We started from a nanobody of 112 residues, set against a target from Agaricomycetes, an RlpA-like protein double-psi beta-barrel domain-containing protein.

Target sequence: MSSHFSHFTLQLIVPLAGLGACGIVNKDTDYIAAVSHLLFDNYPGYKGGNPNNNPMCGRKVTATYKGKSVTVALTDRCEGCAVTDLDFSPSAFNQLADFALGRLSGVTWVWN

Starting nanobody: EVQLVESGGGLVQAGGSLRLSCVASGISLSGNPLAWYRQPPGNERDWVATIMDDMNFYADSVKGRFTVSRDNAKNTLYLQMNSLEPEDTATYYCWDDDNRIWGQGTLVTVSS

Backbone model:
Amino acid sequence: MSSHFSHFTLQLIVPLAGLGACGIVNKDTDYIAAVSHLLFDNYPGYKGGNPNNNPMCGRKVTATYKGKSVTVALTDRCEGCAVTDLDFSPSAFNQLADFALGRLSGVTWVWN
Amino acid sequence: EVQLVESGGGLVQAGGSLRLSCVASGISLSGNPLAWYRQPPGNERDWVATIMDDMNFYADSVKGRFTVSRDNAKNTLYLQMNSLEPEDTATYYCWDDDNRIWGQGTLVTVSS
Repeated sequence: MSSHFSHFTLQLIVPLAGLGACGIVNKDTDYIAAVSHLLFDNYPGYKGGNPNNNPMCGRKVTATYKGKSVTVALTDRCEGCAVTDLDFSPSAFNQLADFALGRLSGVTWVWN
Repeated sequence: EVQLVESGGGLVQAGGSLRLSCVASGISLSGNPLAWYRQPPGNERDWVATIMDDMNFYADSVKGRFTVSRDNAKNTLYLQMNSLEPEDTATYYCWDDDNRIWGQGTLVTVSS
């Protein structure tokens, strides 16, 4: 039985005072996302140790879903994400679809 | 109609090199996030490498030894594997993230 991989965005409840892997306090109203630990931990130039020093931190990406787009800063690490998953803040998710959907399949994104 | 076909696997002694190819038909690989995964005998499929835009990502276990690349003109994803170790023994699969398809796999066996 073959495994299937899907793009999906986990419902992300980012606490107002939540400290992410990049050492930044993430807020639901910020246009931000967490990226897969597979990309975070292996980002070119990242030497391990303090995650705040990852060169990925603050880098912008643009995600597209059914003709809608949002640009977000990457500020956190997602342990449960597949390689190309993004875990959006509620404000960013809502630019693509109703946050109540919780997960979107077929989101594409590019590094800015 | 759409398929990915891996080739280049085989038996190699530790310290040796192999180059895997993944040729797509029915779709274009250009611009897509592409990945190599491997499944060691009796184990889960593990992420190996991803090429995304102009960035390459590698699992810790293969950094410095493996190189992922693509040739858009040949619609082909490559994995150059150097300094092979017995732990690299696995069936290697390519994955096109945008089209959500796997190749059939190519077996790499590294003898000590």

Numbering ran sequentially along each chain, with no antibody scheme. All structures and outcomes were model predictions, so experiments might tell a different story.

The nanobody's CDR2 laid Met52, Asp53, Met55 and Phe57 across a largely hydrophobic target patch of Leu39, Tyr43, Pro44, Trp109 and Trp111. Framework Trp47 rested on the target's Leu38, Asn42 and Val83, and framework Lys63 hydrogen-bonded to that same Asn42. From CDR3, Asp97 and Arg100 reached the target's Thr84 and His7, respectively. Each candidate made one swap in the baseline, the best design so far.

## Methionine 52 to isoleucine

Swapping methionine 52 to isoleucine in CDR2 made predicted affinity fall. Methionine had nestled against the target's Trp109 and Trp111, whereas isoleucine left the complex without a reliable pose. A flexible, unbranched chain probably fitted those rings better.

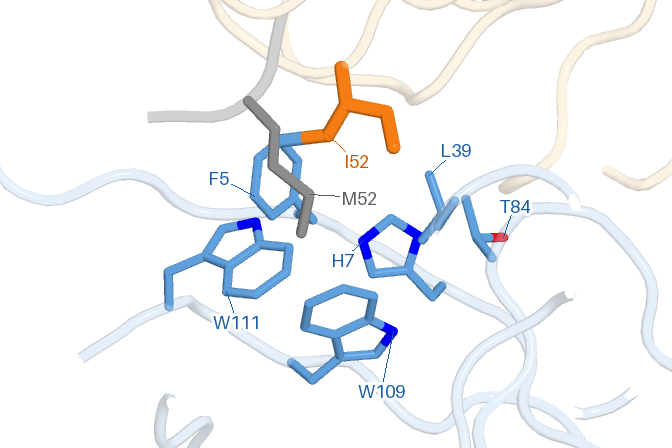
Methionine 52 to isoleucine near target Trp109 and Trp111, with the old side chain gray, the new one orange and target residues blue. Each close-up shows one of several predicted models, with close polar atoms joined by dashes; only those that persist from model to model count as bonds in the text.

## Phenylalanine 57 to isoleucine

Changing CDR2's phenylalanine 57 to isoleucine left predicted affinity about level, and the baseline stayed. Isoleucine kept the target's Leu39 and Pro44, lost Tyr43 and Trp111, and picked up Asn42. Elsewhere, the nanobody's Asp53 lost its hydrogen bond to the target's Trp111 backbone, and Lys63 its packing against Asn42. A smaller hydrophobe apparently sufficed.

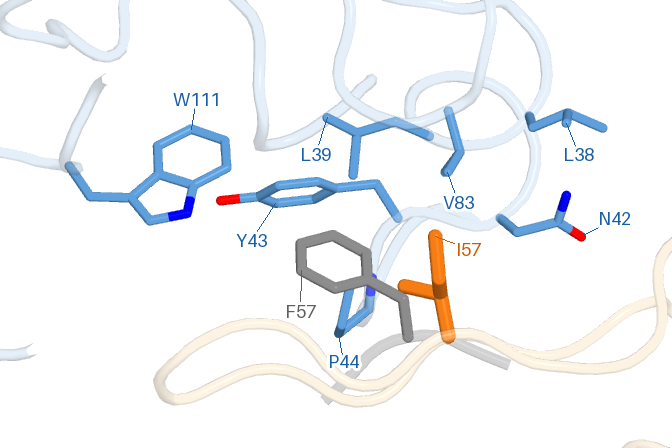
Phenylalanine 57 to isoleucine among target Leu39, Asn42, Tyr43, Pro44 and Trp111.

## Aspartate 97 to tyrosine

In CDR3, aspartate 97 to tyrosine underperformed in silico. Aspartate had leaned on the target's Thr84 and hydrogen-bonded to it, but no dependable pose emerged with tyrosine. The ring likely could not replace that compact polar contact.

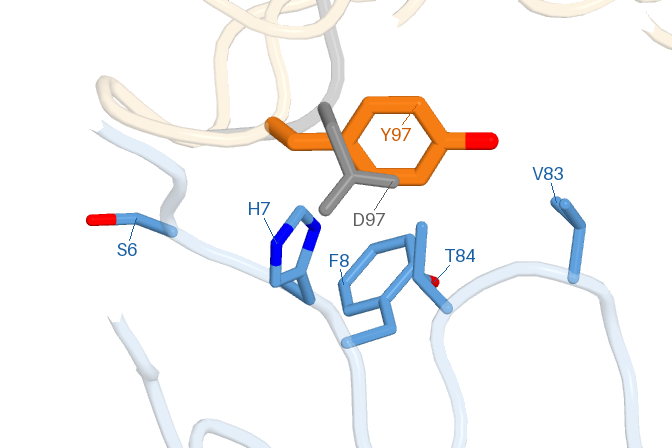
Aspartate 97 to tyrosine near target Val83 and Thr84.

## Threonine 50 to tyrosine

Predicted affinity fell with threonine 50 to tyrosine in CDR2. Threonine had sat against the target's Val83, while the variant could not be placed convincingly. There may have been too little room for a ring.

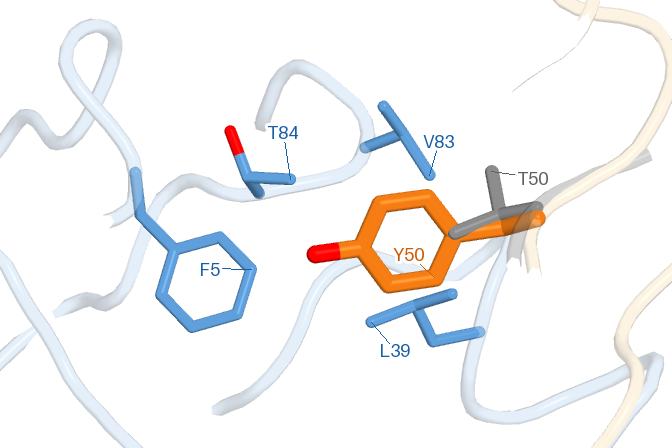
Threonine 50 to tyrosine near target Leu39 and Val83.

## Aspartate 97 to proline

The candidate carrying aspartate 97 to proline underperformed in silico. Again the binding geometry became uncertain. Proline restricts the backbone and has no side-chain group to bond with the target's Thr84. Both substitutions here suggested that the carboxylate mattered.

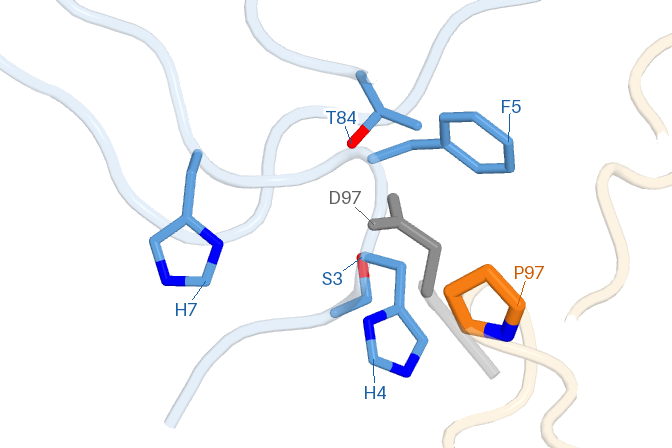
Aspartate 97 to proline near target His7 and Thr84.

## Alanine 59 to methionine

With alanine 59 to methionine in CDR2, predicted affinity rose, and this candidate became the baseline. Both residues only grazed the target's Asn42, so the contacts did not explain the gain.

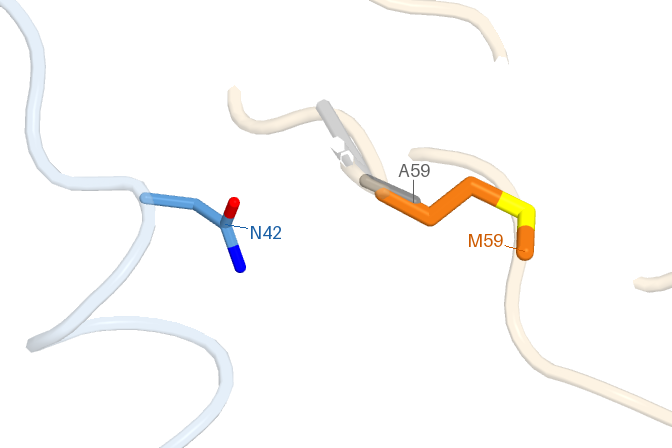
Alanine 59 to methionine beside target Asn42.

## Tyrosine 58 to arginine

Next door, tyrosine 58 to arginine outperformed the baseline by a wide margin in silico and was carried forward with Met59. Arginine, like tyrosine, merely brushed the target's Asn42. Over in CDR3, Asp97 gained a hydrogen bond to the target's Ser6. The benefit may have been indirect, since position 58 made no new contact.

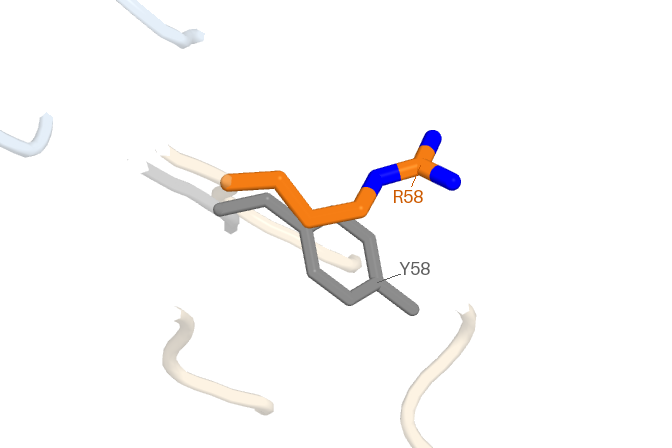
Tyrosine 58 to arginine, with no target residue close enough to draw.

## Phenylalanine 57 to tryptophan

Predicted affinity fell sharply on swapping phenylalanine 57 to tryptophan. In this baseline, phenylalanine lay against the target's Leu39, Asn42, Tyr43 and Pro44. Tryptophan yielded no trustworthy pose. Since isoleucine had been tolerated, the double ring was probably too large.

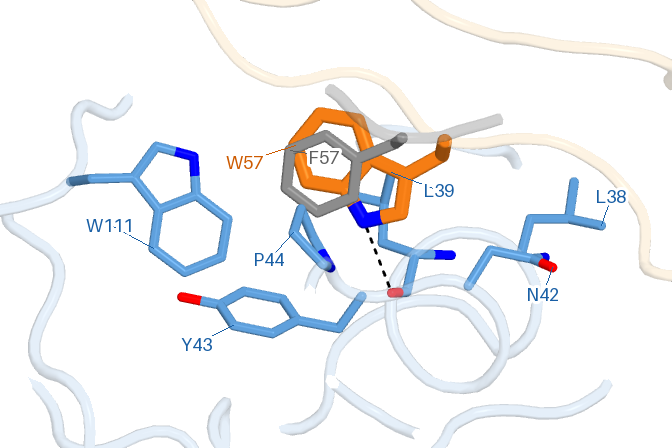
Phenylalanine 57 to tryptophan among target Leu39, Asn42, Tyr43 and Pro44.

## Arginine 100 to glutamate

Reversing a CDR3 charge, arginine 100 to glutamate, underperformed heavily in silico. Arginine now rested on the target's Phe5, whereas glutamate found no lasting partner, and Asp97 lost its bond to the target's Ser6. Arginine's long, cationic side chain can lie along an aromatic ring, which perhaps helped here.

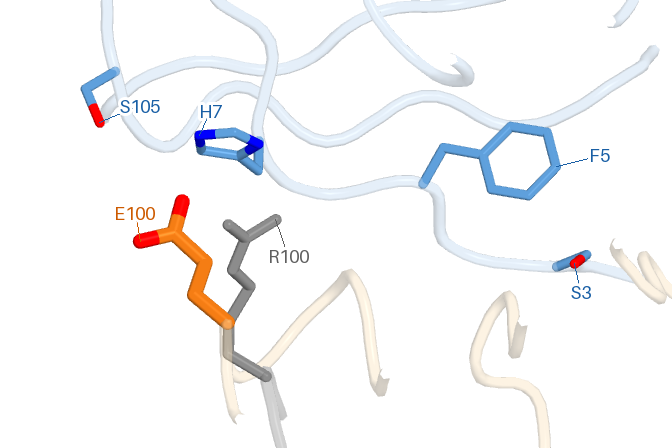
Arginine 100 to glutamate near target Phe5 and His7.

## Arginine 100 to isoleucine

Arginine 100 to isoleucine brought a steep fall in predicted affinity. The nanobody shifted, with isoleucine meeting the target's His7 instead of Phe5, and Asp97 again let go of the target's Ser6. Hydrophobic contact alone seemed a poor substitute for arginine.

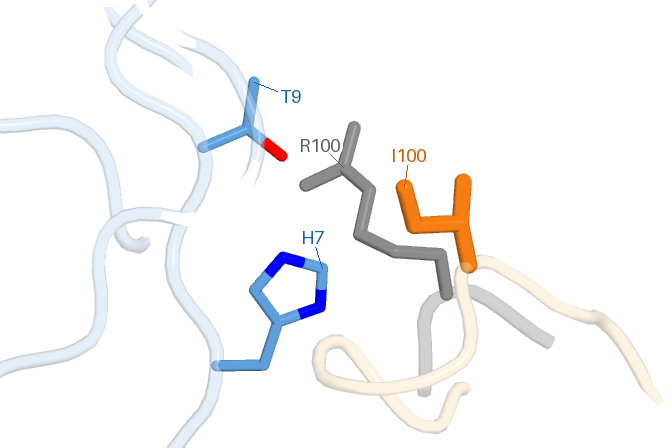
Arginine 100 to isoleucine near target His7 and Thr9, with the old nanobody laid onto the new pose.

## Aspartate 53 to tryptophan

Back in CDR2, aspartate 53 to tryptophan greatly underperformed in silico. Aspartate only skimmed the target's Trp111 in this baseline, yet replacing it left no credible pose. Added bulk seemed a likelier cause than lost contact.

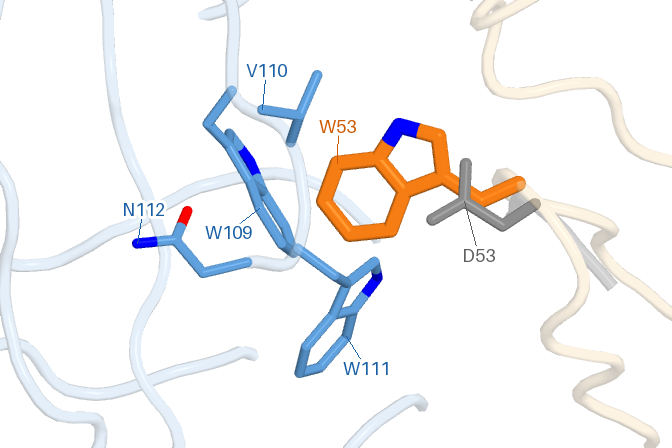
Aspartate 53 to tryptophan near target Trp109 and Trp111, with the variant laid onto the earlier pose.

## Proline 33 to serine

Proline 33 to serine, in CDR1, performed about evenly in silico and was not kept. Serine traded proline's faint touch on the target's Thr84 for packing against His4. Asp97 lost its bond to the target's Ser6, suggesting that this bond was dispensable.

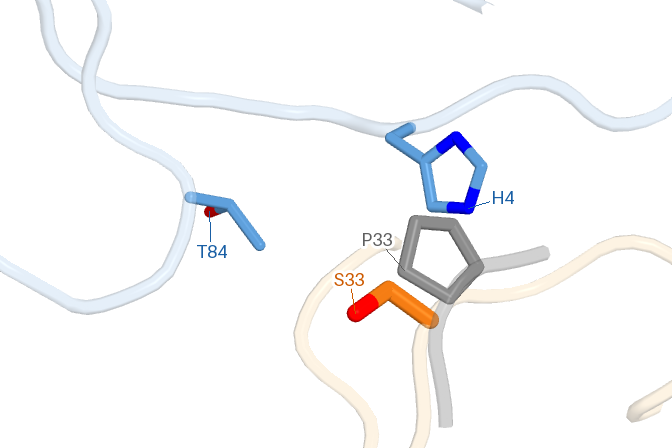
Proline 33 to serine near target His4 and Thr84.

## Methionine 52 to phenylalanine

For methionine 52 to phenylalanine, predicted affinity fell a long way. Methionine's contacts with the target's Trp109 and Trp111 gave way to an unresolved pose. Neither a branched chain nor a rigid ring had served, which pointed to shape mattering beyond hydrophobicity.

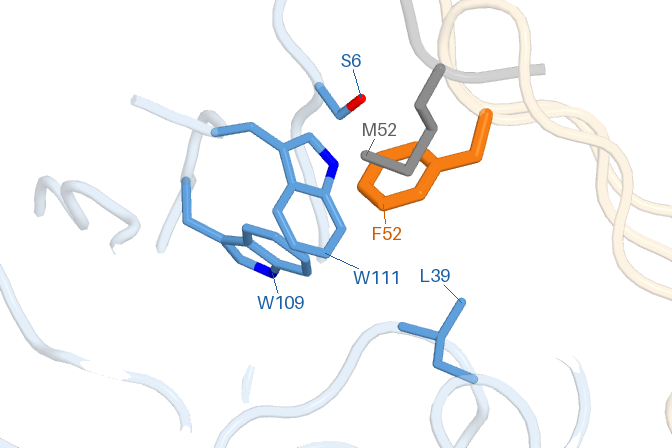
Methionine 52 to phenylalanine near target Trp109 and Trp111.

## Aspartate 98 to isoleucine

Aspartate 98 to isoleucine, in CDR3, outperformed the baseline in silico and replaced it. Aspartate had contacted the target's His4 and shared a backbone hydrogen bond with Phe5. Isoleucine instead settled on the target's Thr108, in a strand, and Asp97 released the target's Ser6. Nonpolar packing on the threonine may have outweighed those lost contacts.

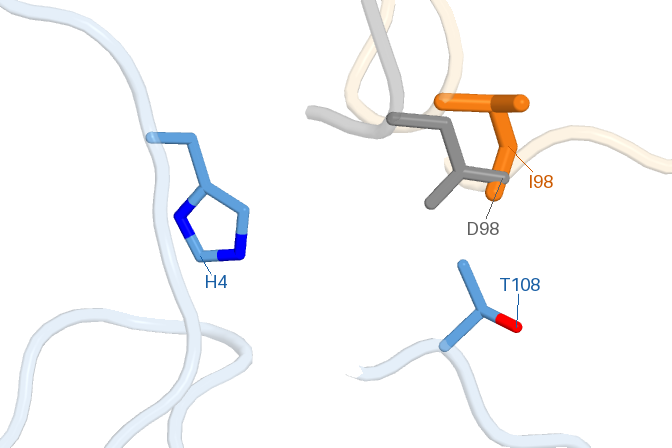
Aspartate 98 to isoleucine near target His4 and Thr108.

## Aspartate 53 to glutamate

Predicted affinity held roughly steady with aspartate 53 to glutamate, so the baseline stood. The longer acid made fuller contact with the target's Trp111, but the nanobody's Met55 came away from the target's Tyr43. The two changes may have cancelled.

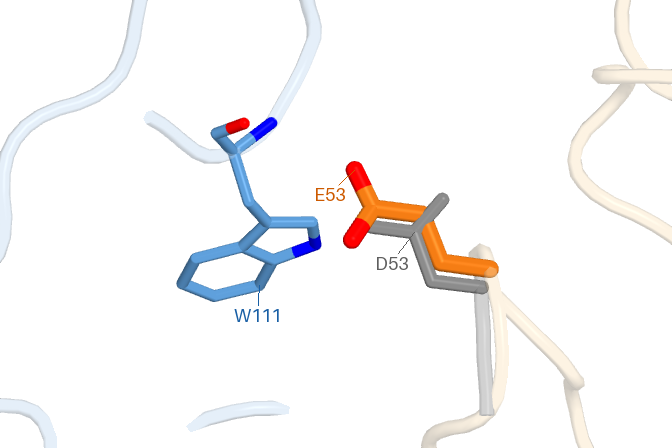
Aspartate 53 to glutamate beside target Trp111.

## Arginine 100 to asparagine

Swapping arginine 100 to asparagine made predicted affinity fall steeply. Arginine by now only grazed the target's Ser105 and Gly106, and asparagine held no consistent contact. So small a loss did not explain the outcome, though all three replacements lacked arginine's reach and positive charge.

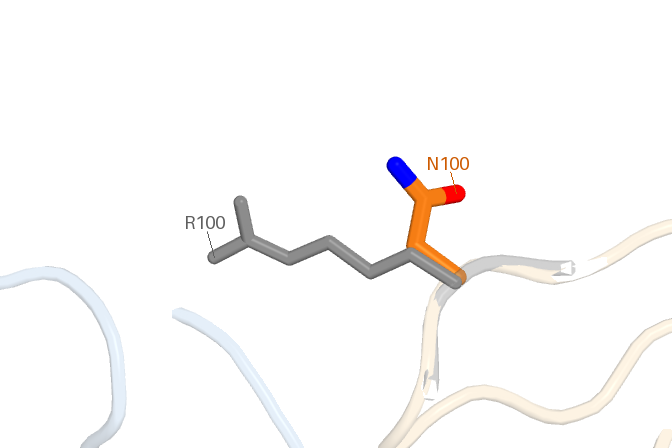
Arginine 100 to asparagine, with the old nanobody laid onto the new pose and no target residue close enough to draw.

## The resulting design

The best design combined alanine 59 to methionine, tyrosine 58 to arginine and aspartate 98 to isoleucine. It far outperformed the start in silico, with a confidently modelled interface.

Its sequence: EVQLVESGGGLVQAGGSLRLSCVASGISLSGNPLAWYRQPPGNERDWVATIMDDMNFRMDSVKGRFTVSRDNAKNTLYLQMNSLEPEDTATYYCWDDINRIWGQGTLVTVSS

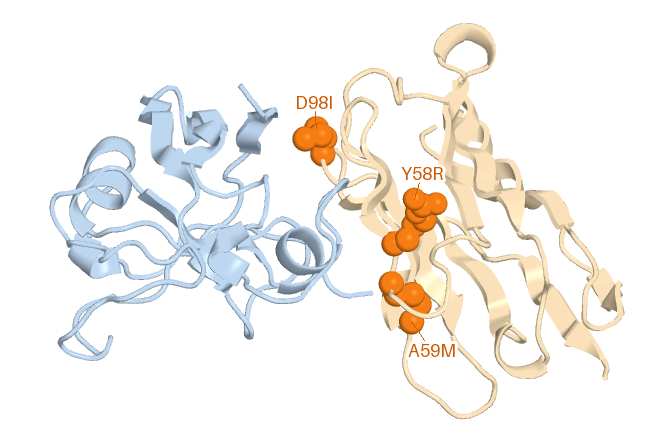
The whole final complex, with the target pale blue, the nanobody pale orange and the changed side chains as orange spheres.

## What the target wanted

The predictions favored a closely fitted hydrophobic core: the nanobody's Trp47 and small Thr50 on the target's Val83, flexible Met52 on Trp109 and Trp111, Met55 on Tyr43, Pro44 and Trp111, and a medium-sized hydrophobe at position 57 on Leu39 and Pro44. Around it, Lys63 and Asp97 hydrogen-bonded to the target's Asn42 and Thr84, respectively, and nonpolar Ile98 covered the target's Thr108. Trp47, Met55 and Lys63 were never varied, so only their contacts spoke for them.

The predictions also favored Arg58, Met59 and Arg100 in the nanobody despite little direct contact, and accepted either acid at position 53. They argued against tyrosine at 50, tryptophan at 53 or 57, branching or a ring at 52, and giving up Asp97 or Arg100.